Nanobody variants against the phosphohistidine phosphatase SixA

A protein surface that mixes nonpolar side chains, charged groups and exposed backbone makes competing demands on a binder. Covering the nonpolar parts is favorable, but every polar group stripped of water needs a new partner. This was the problem posed by a site on SixA, a phosphohistidine phosphatase from Chloroflexota, and the binder was a nanobody (VHH). All structures and binding effects described here were computed, and it would take experiments to confirm them.

Target sequence: MELYFFRHGHAEDAQGPDFDDYARKLTDKGVERTQDAARALHKLGVKPARIYTSPRLRARQTADILSSTLGITPEARDEVNFGFNPQFIPALIHDLTNDLAVLFVGHEPDLSITVCALVGGGEIEMKKGGIARVDLLARTPLRGMLMWVLTPRVLEVVAG

Starting nanobody: EVQLVESGGGLVQPGGSLRLSCAASGRTSIPLYMAWYRQAPGKGRELVAGISGGGRLYYADSVKGRFTISRDNAKNTLYLQMNSLRPEDTAVYYCAALYINLLGGNPNPFTVDMYWGQGTLVTVSS

Residues are numbered sequentially along each chain, not by an antibody scheme. Each mutant was built from, and compared with, the best sequence so far, called the working design. The starting nanobody could not be placed reliably on SixA, so it offered no contacts to interpret.

Y58→Q, in the nanobody's CDR2, was predicted to weaken binding. The mutation exchanged an aromatic ring for a flexible amide, but neither version had a dependable position on the target, so the loss could not be traced to a contact. Tyrosine stayed.

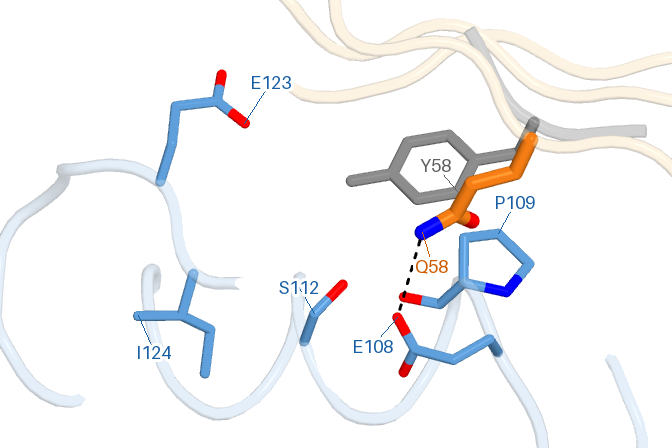
Nanobody Y58→Q, with the old side chain in gray, the new one in orange, and target residues including E108, P109 and E123 in blue. Only one of the repeated predictions is pictured each time, with dashes for its possible hydrogen bonds; the description keeps to bonds found in a majority of the models.

Y58→A left predicted binding about the same, and the binding mode remained uncertain. Since most of the side chain could be removed at no clear cost, the tyrosine was probably contributing little in this background. The mutation was not kept.

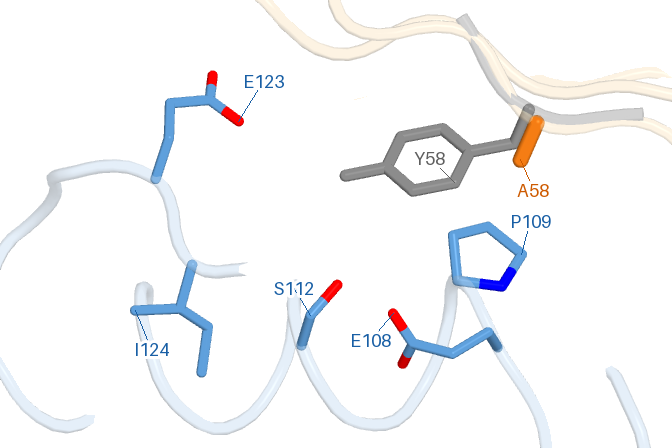
Nanobody Y58→A with target E108, P109, S112, E123 and I124.

The CDR2 pair G54→S + Y58→R was expected to weaken binding. Serine allows fewer backbone conformations than glycine, and arginine adds a positive charge, but without a reliable complex or separate mutants, neither could be blamed. Both were dropped.

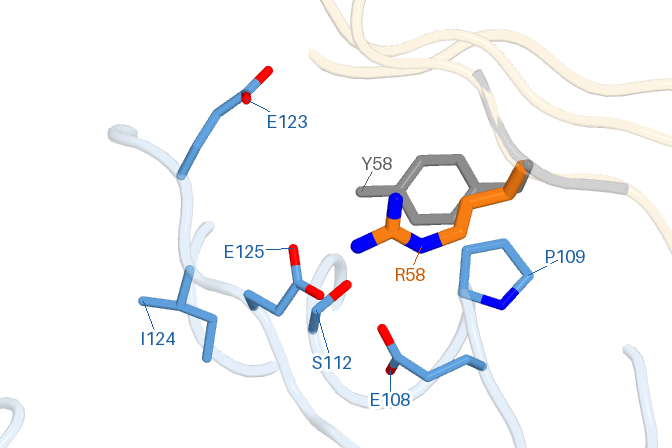
Nanobody Y58→R with target residues including E108, E123 and E125.

S52→E, also in CDR2, was predicted to weaken binding and was set aside. It replaced a small hydroxyl-bearing side chain with a longer, negative one. A carboxylate is costly to bury, although the placement was too uncertain to show whether that was the cause.

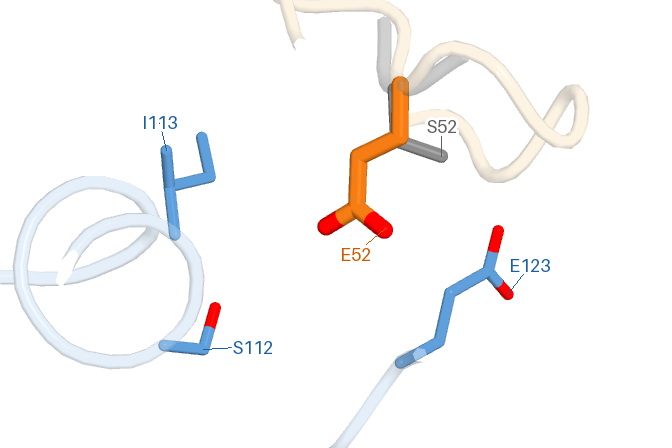
Nanobody S52→E with target S112, I113 and E123.

With Y58→P, computed binding weakened. Proline restricts the backbone and lacks an amide hydrogen, so it may have disturbed the nanobody's local structure. No trustworthy contacts were available to check this, and the starting sequence remained the working design.

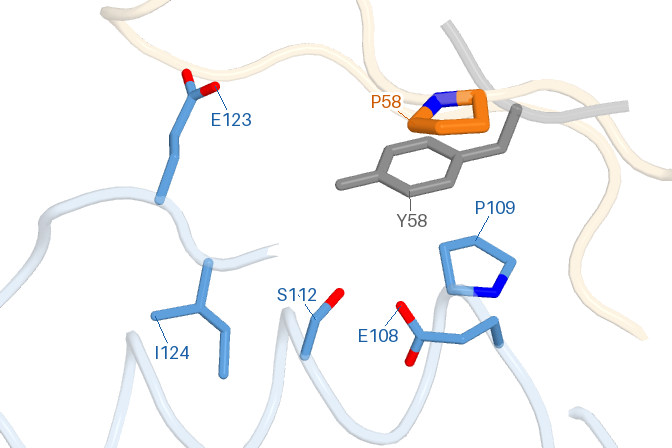
Nanobody Y58→P with target residues including E108, P109 and S112.

L32→V, in CDR1, made no appreciable difference to predicted binding. The side chain became shorter while staying nonpolar, and the nanobody still had no well-defined position on SixA. Leucine was retained.

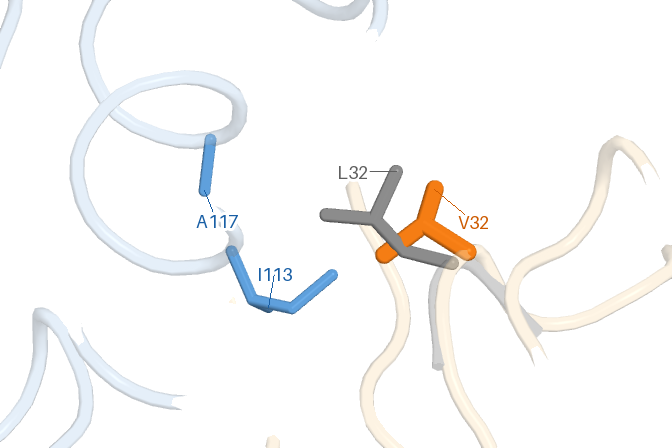
Nanobody L32→V with target I113 and A117.

M114→Y, in CDR3, was predicted to strengthen binding. The complex could now be modelled with confidence, and the new tyrosine lay against N85 in a target loop. A flat, rigid ring plausibly offered that loop a better packing surface than flexible methionine had. This mutant became the working design.

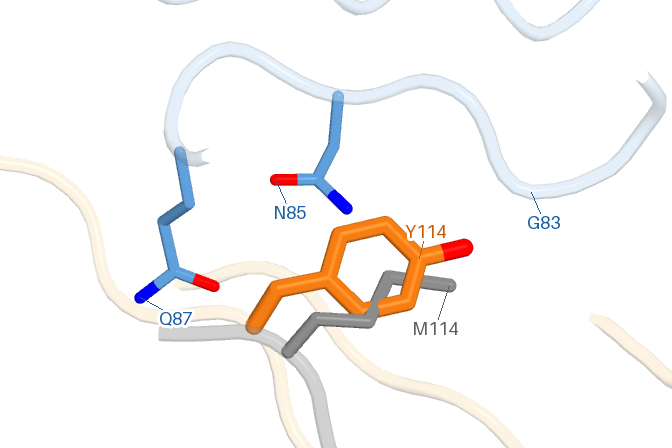
Nanobody M114→Y with target G83, N85 and Q87.

Y58→W + L102→Y was predicted to strengthen binding greatly. The tryptophan rested on target P109, as the tyrosine had, but presented a broader aromatic face to the proline ring. In CDR3, L102 had made no consistent contact, whereas Y102 lay against target G120 and hydrogen-bonded to its backbone. Glycine leaves the main chain accessible, which suits a residue that can both pack closely and form a hydrogen bond. Either mutation or both could have supplied the gain, which came even though nanobody V112 lost its contact with target P86. Both were carried forward.

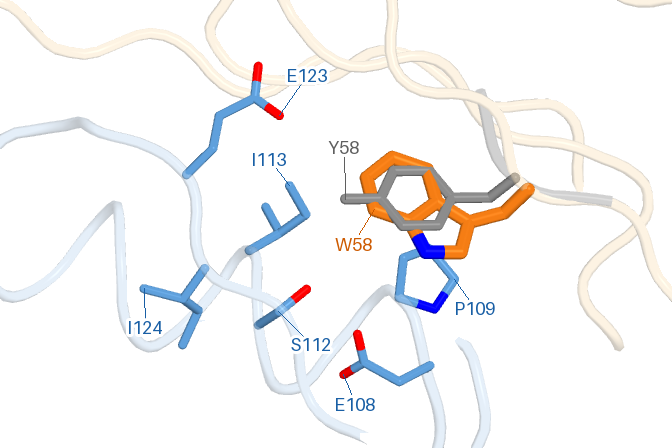
Nanobody Y58→W with target residues including E108, P109 and I113.

Y114→L was predicted to weaken binding sharply. Where the tyrosine had packed against target N85, leucine only grazed N85 and Q87. The wider interface shifted too: nanobody L32, Y37 and L98 lost their packing with target C116, G83 and A117, respectively. New contacts did not compensate, although nanobody W58 hydrogen-bonded to target E108, nanobody D61 formed a salt bridge with target K128, and nanobody I100 met target A117. The ring at 114 apparently helped seat the whole nanobody in a way that neither leucine nor methionine could, and it stayed.

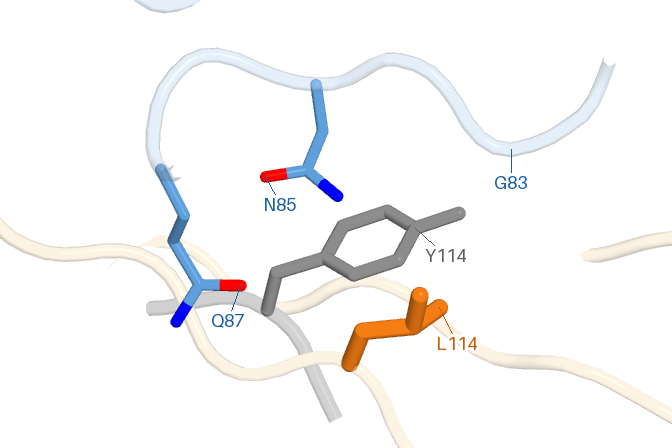
Nanobody Y114→L with target G83, N85 and Q87.

G55→N + W58→V greatly weakened predicted binding and was discarded. In the working design, G55 had only brushed target E123 while W58 covered target P109, but the mutant could no longer be positioned reliably. Losing the large ring may have mattered, as may losing a flexible glycine, and the pair could not separate these explanations.

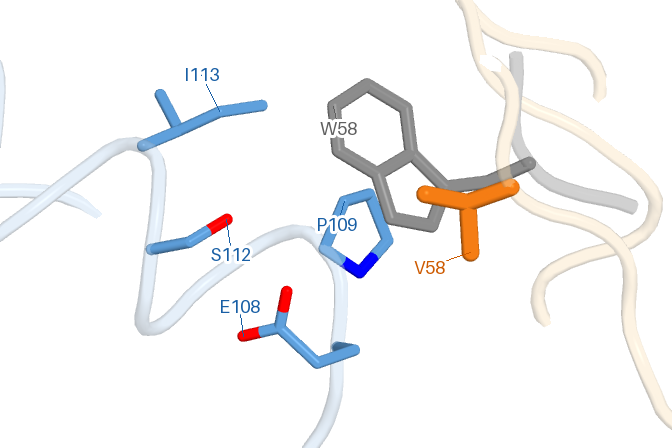
Nanobody W58→V with target E108, P109, S112 and I113.

Y102→E + Y114→F was expected to weaken binding. Glutamate found no lasting partner, so the packing and hydrogen bond at target G120 disappeared. Phenylalanine preserved the contact with target N85 and added a backbone hydrogen bond to Q87. Nanobody V112 also gained packing against target P86 and a backbone hydrogen bond to Q87. This pattern pointed to position 102 as the likelier source of the loss, though neither mutation was tested alone. Both tyrosines were kept.

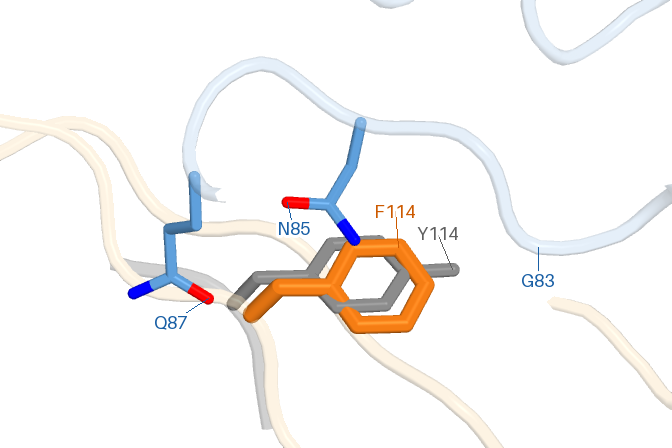
Nanobody Y114→F with target G83, N85 and Q87.

P109→N, in the nanobody's CDR3 and distinct from target P109, was predicted to strengthen binding. The proline had scarcely reached target R143, and the asparagine made no persistent contact at all. Its neighbor N108, however, gained a backbone hydrogen bond to R143, suggesting that removing proline let the loop adjust. Elsewhere, nanobody D61 lost a salt bridge with target R24, and nanobody S62 lost contact with target F19. N109 joined the working design.

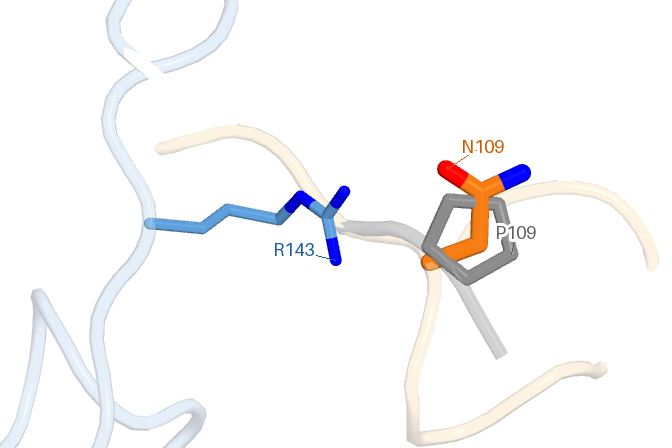
Nanobody P109→N with target R143.

V112→H, in CDR3, strengthened predicted binding and was adopted. Valine had packed only against target A117. Histidine kept that contact, reached target P86 and hydrogen-bonded to the backbone of target L142. Nanobody L98 and I100 also gained packing against target I113 and A117, respectively. The imidazole ring probably suited this spot because it could bridge nonpolar surfaces while satisfying a polar backbone group.

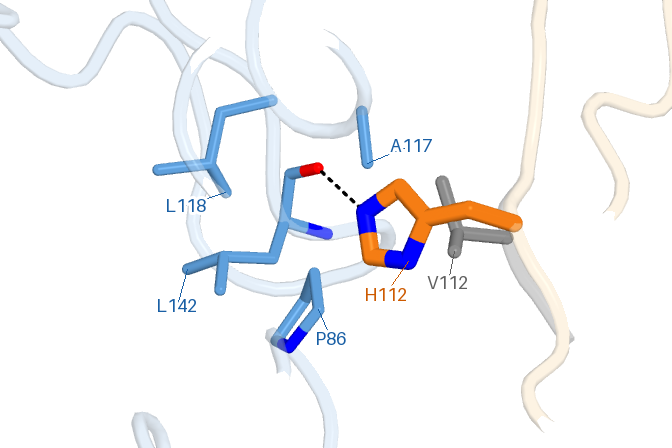
Nanobody V112→H with target P86, A117, L118 and L142.

R56→M + W58→D, in CDR2, was predicted to weaken binding severely. The arginine had formed a salt bridge with target E125 and a hydrogen bond to the backbone of target I124. Methionine made neither and only skimmed E123 and I124. Aspartate gave up nearly all of the tryptophan's contact with target P109 and brought a negative charge toward an already acidic region. Both changes looked unfavorable, though their shares were unknown, and neither was kept.

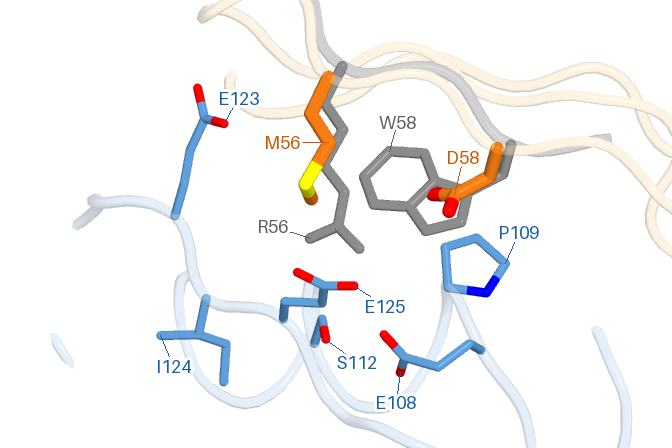
Nanobody R56→M + W58→D with target residues including P109, I124 and E125.

W58→R was predicted to weaken binding. Arginine still lay against target P109, and it added packing and a salt bridge with target E108, while nanobody L32 gained contact with target G121. However, the new positive charge also sat close to target R7. That repulsion, together with the loss of the broad ring, may have outweighed the salt bridge. Tryptophan stayed.

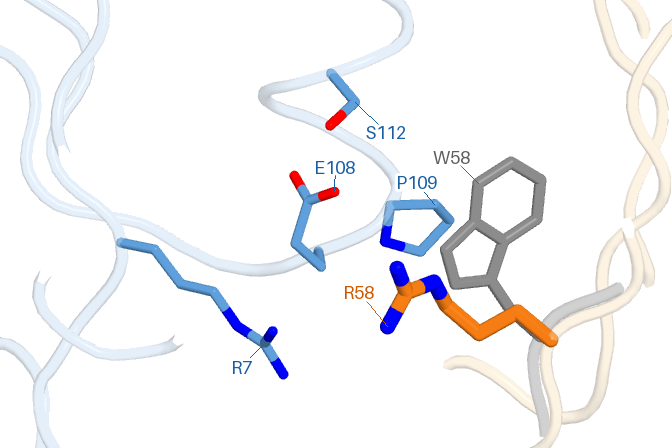
Nanobody W58→R with target R7, E108, P109 and S112.

The best design overall carried Y58→W + L102→Y + P109→N + V112→H + M114→Y. It was predicted to bind far more strongly than the starting nanobody, through a confidently modelled interface.

Final nanobody: EVQLVESGGGLVQPGGSLRLSCAASGRTSIPLYMAWYRQAPGKGRELVAGISGGGRLWYADSVKGRFTISRDNAKNTLYLQMNSLRPEDTAVYYCAALYINYLGGNPNNFTHDYYWGQGTLVTVSS

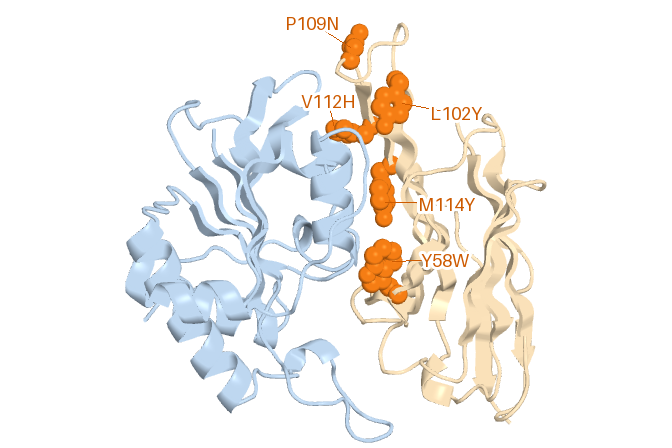
The final complex, with SixA in pale blue, the nanobody in pale orange, and side chains that differ from the start as orange spheres.

Taken together, the predictions favored rings at several points in the nanobody's CDR3: an aromatic residue at 114 against target N85 and Q87, and histidine at 112 spanning target P86, A117 and the L142 backbone. They also supported tyrosine at 102 against target G120, though only through paired mutations. Asparagine was preferred to proline at nanobody position 109, apparently for its effect on the loop. In CDR2, they favored tryptophan at 58 over target P109 and, again on paired evidence, arginine at 56 beside target I124 and E125.

Unchanged residues completed the modelled interface. Nanobody L32, Y33, L98 and I100 covered the target's helical surface around I113 and A117, and nanobody F110 lay against target L118, V119, G120 and R143. Framework residues Y37, R45, L47 and W116 gathered around target F82 and G83, while nanobody S52 and G54 hydrogen-bonded to target E123. Most of these were never varied, so their best chemistry remained untested.

The predictions argued against leucine or methionine at nanobody position 114, against glutamine, proline or charged residues at 58, and against glutamate at 52 and probably at 102. A new salt bridge was not enough to rescue a mutant that had lost a well-placed ring. What they favored on this surface was broad, close packing combined with hydrogen bonds to the target's exposed backbone.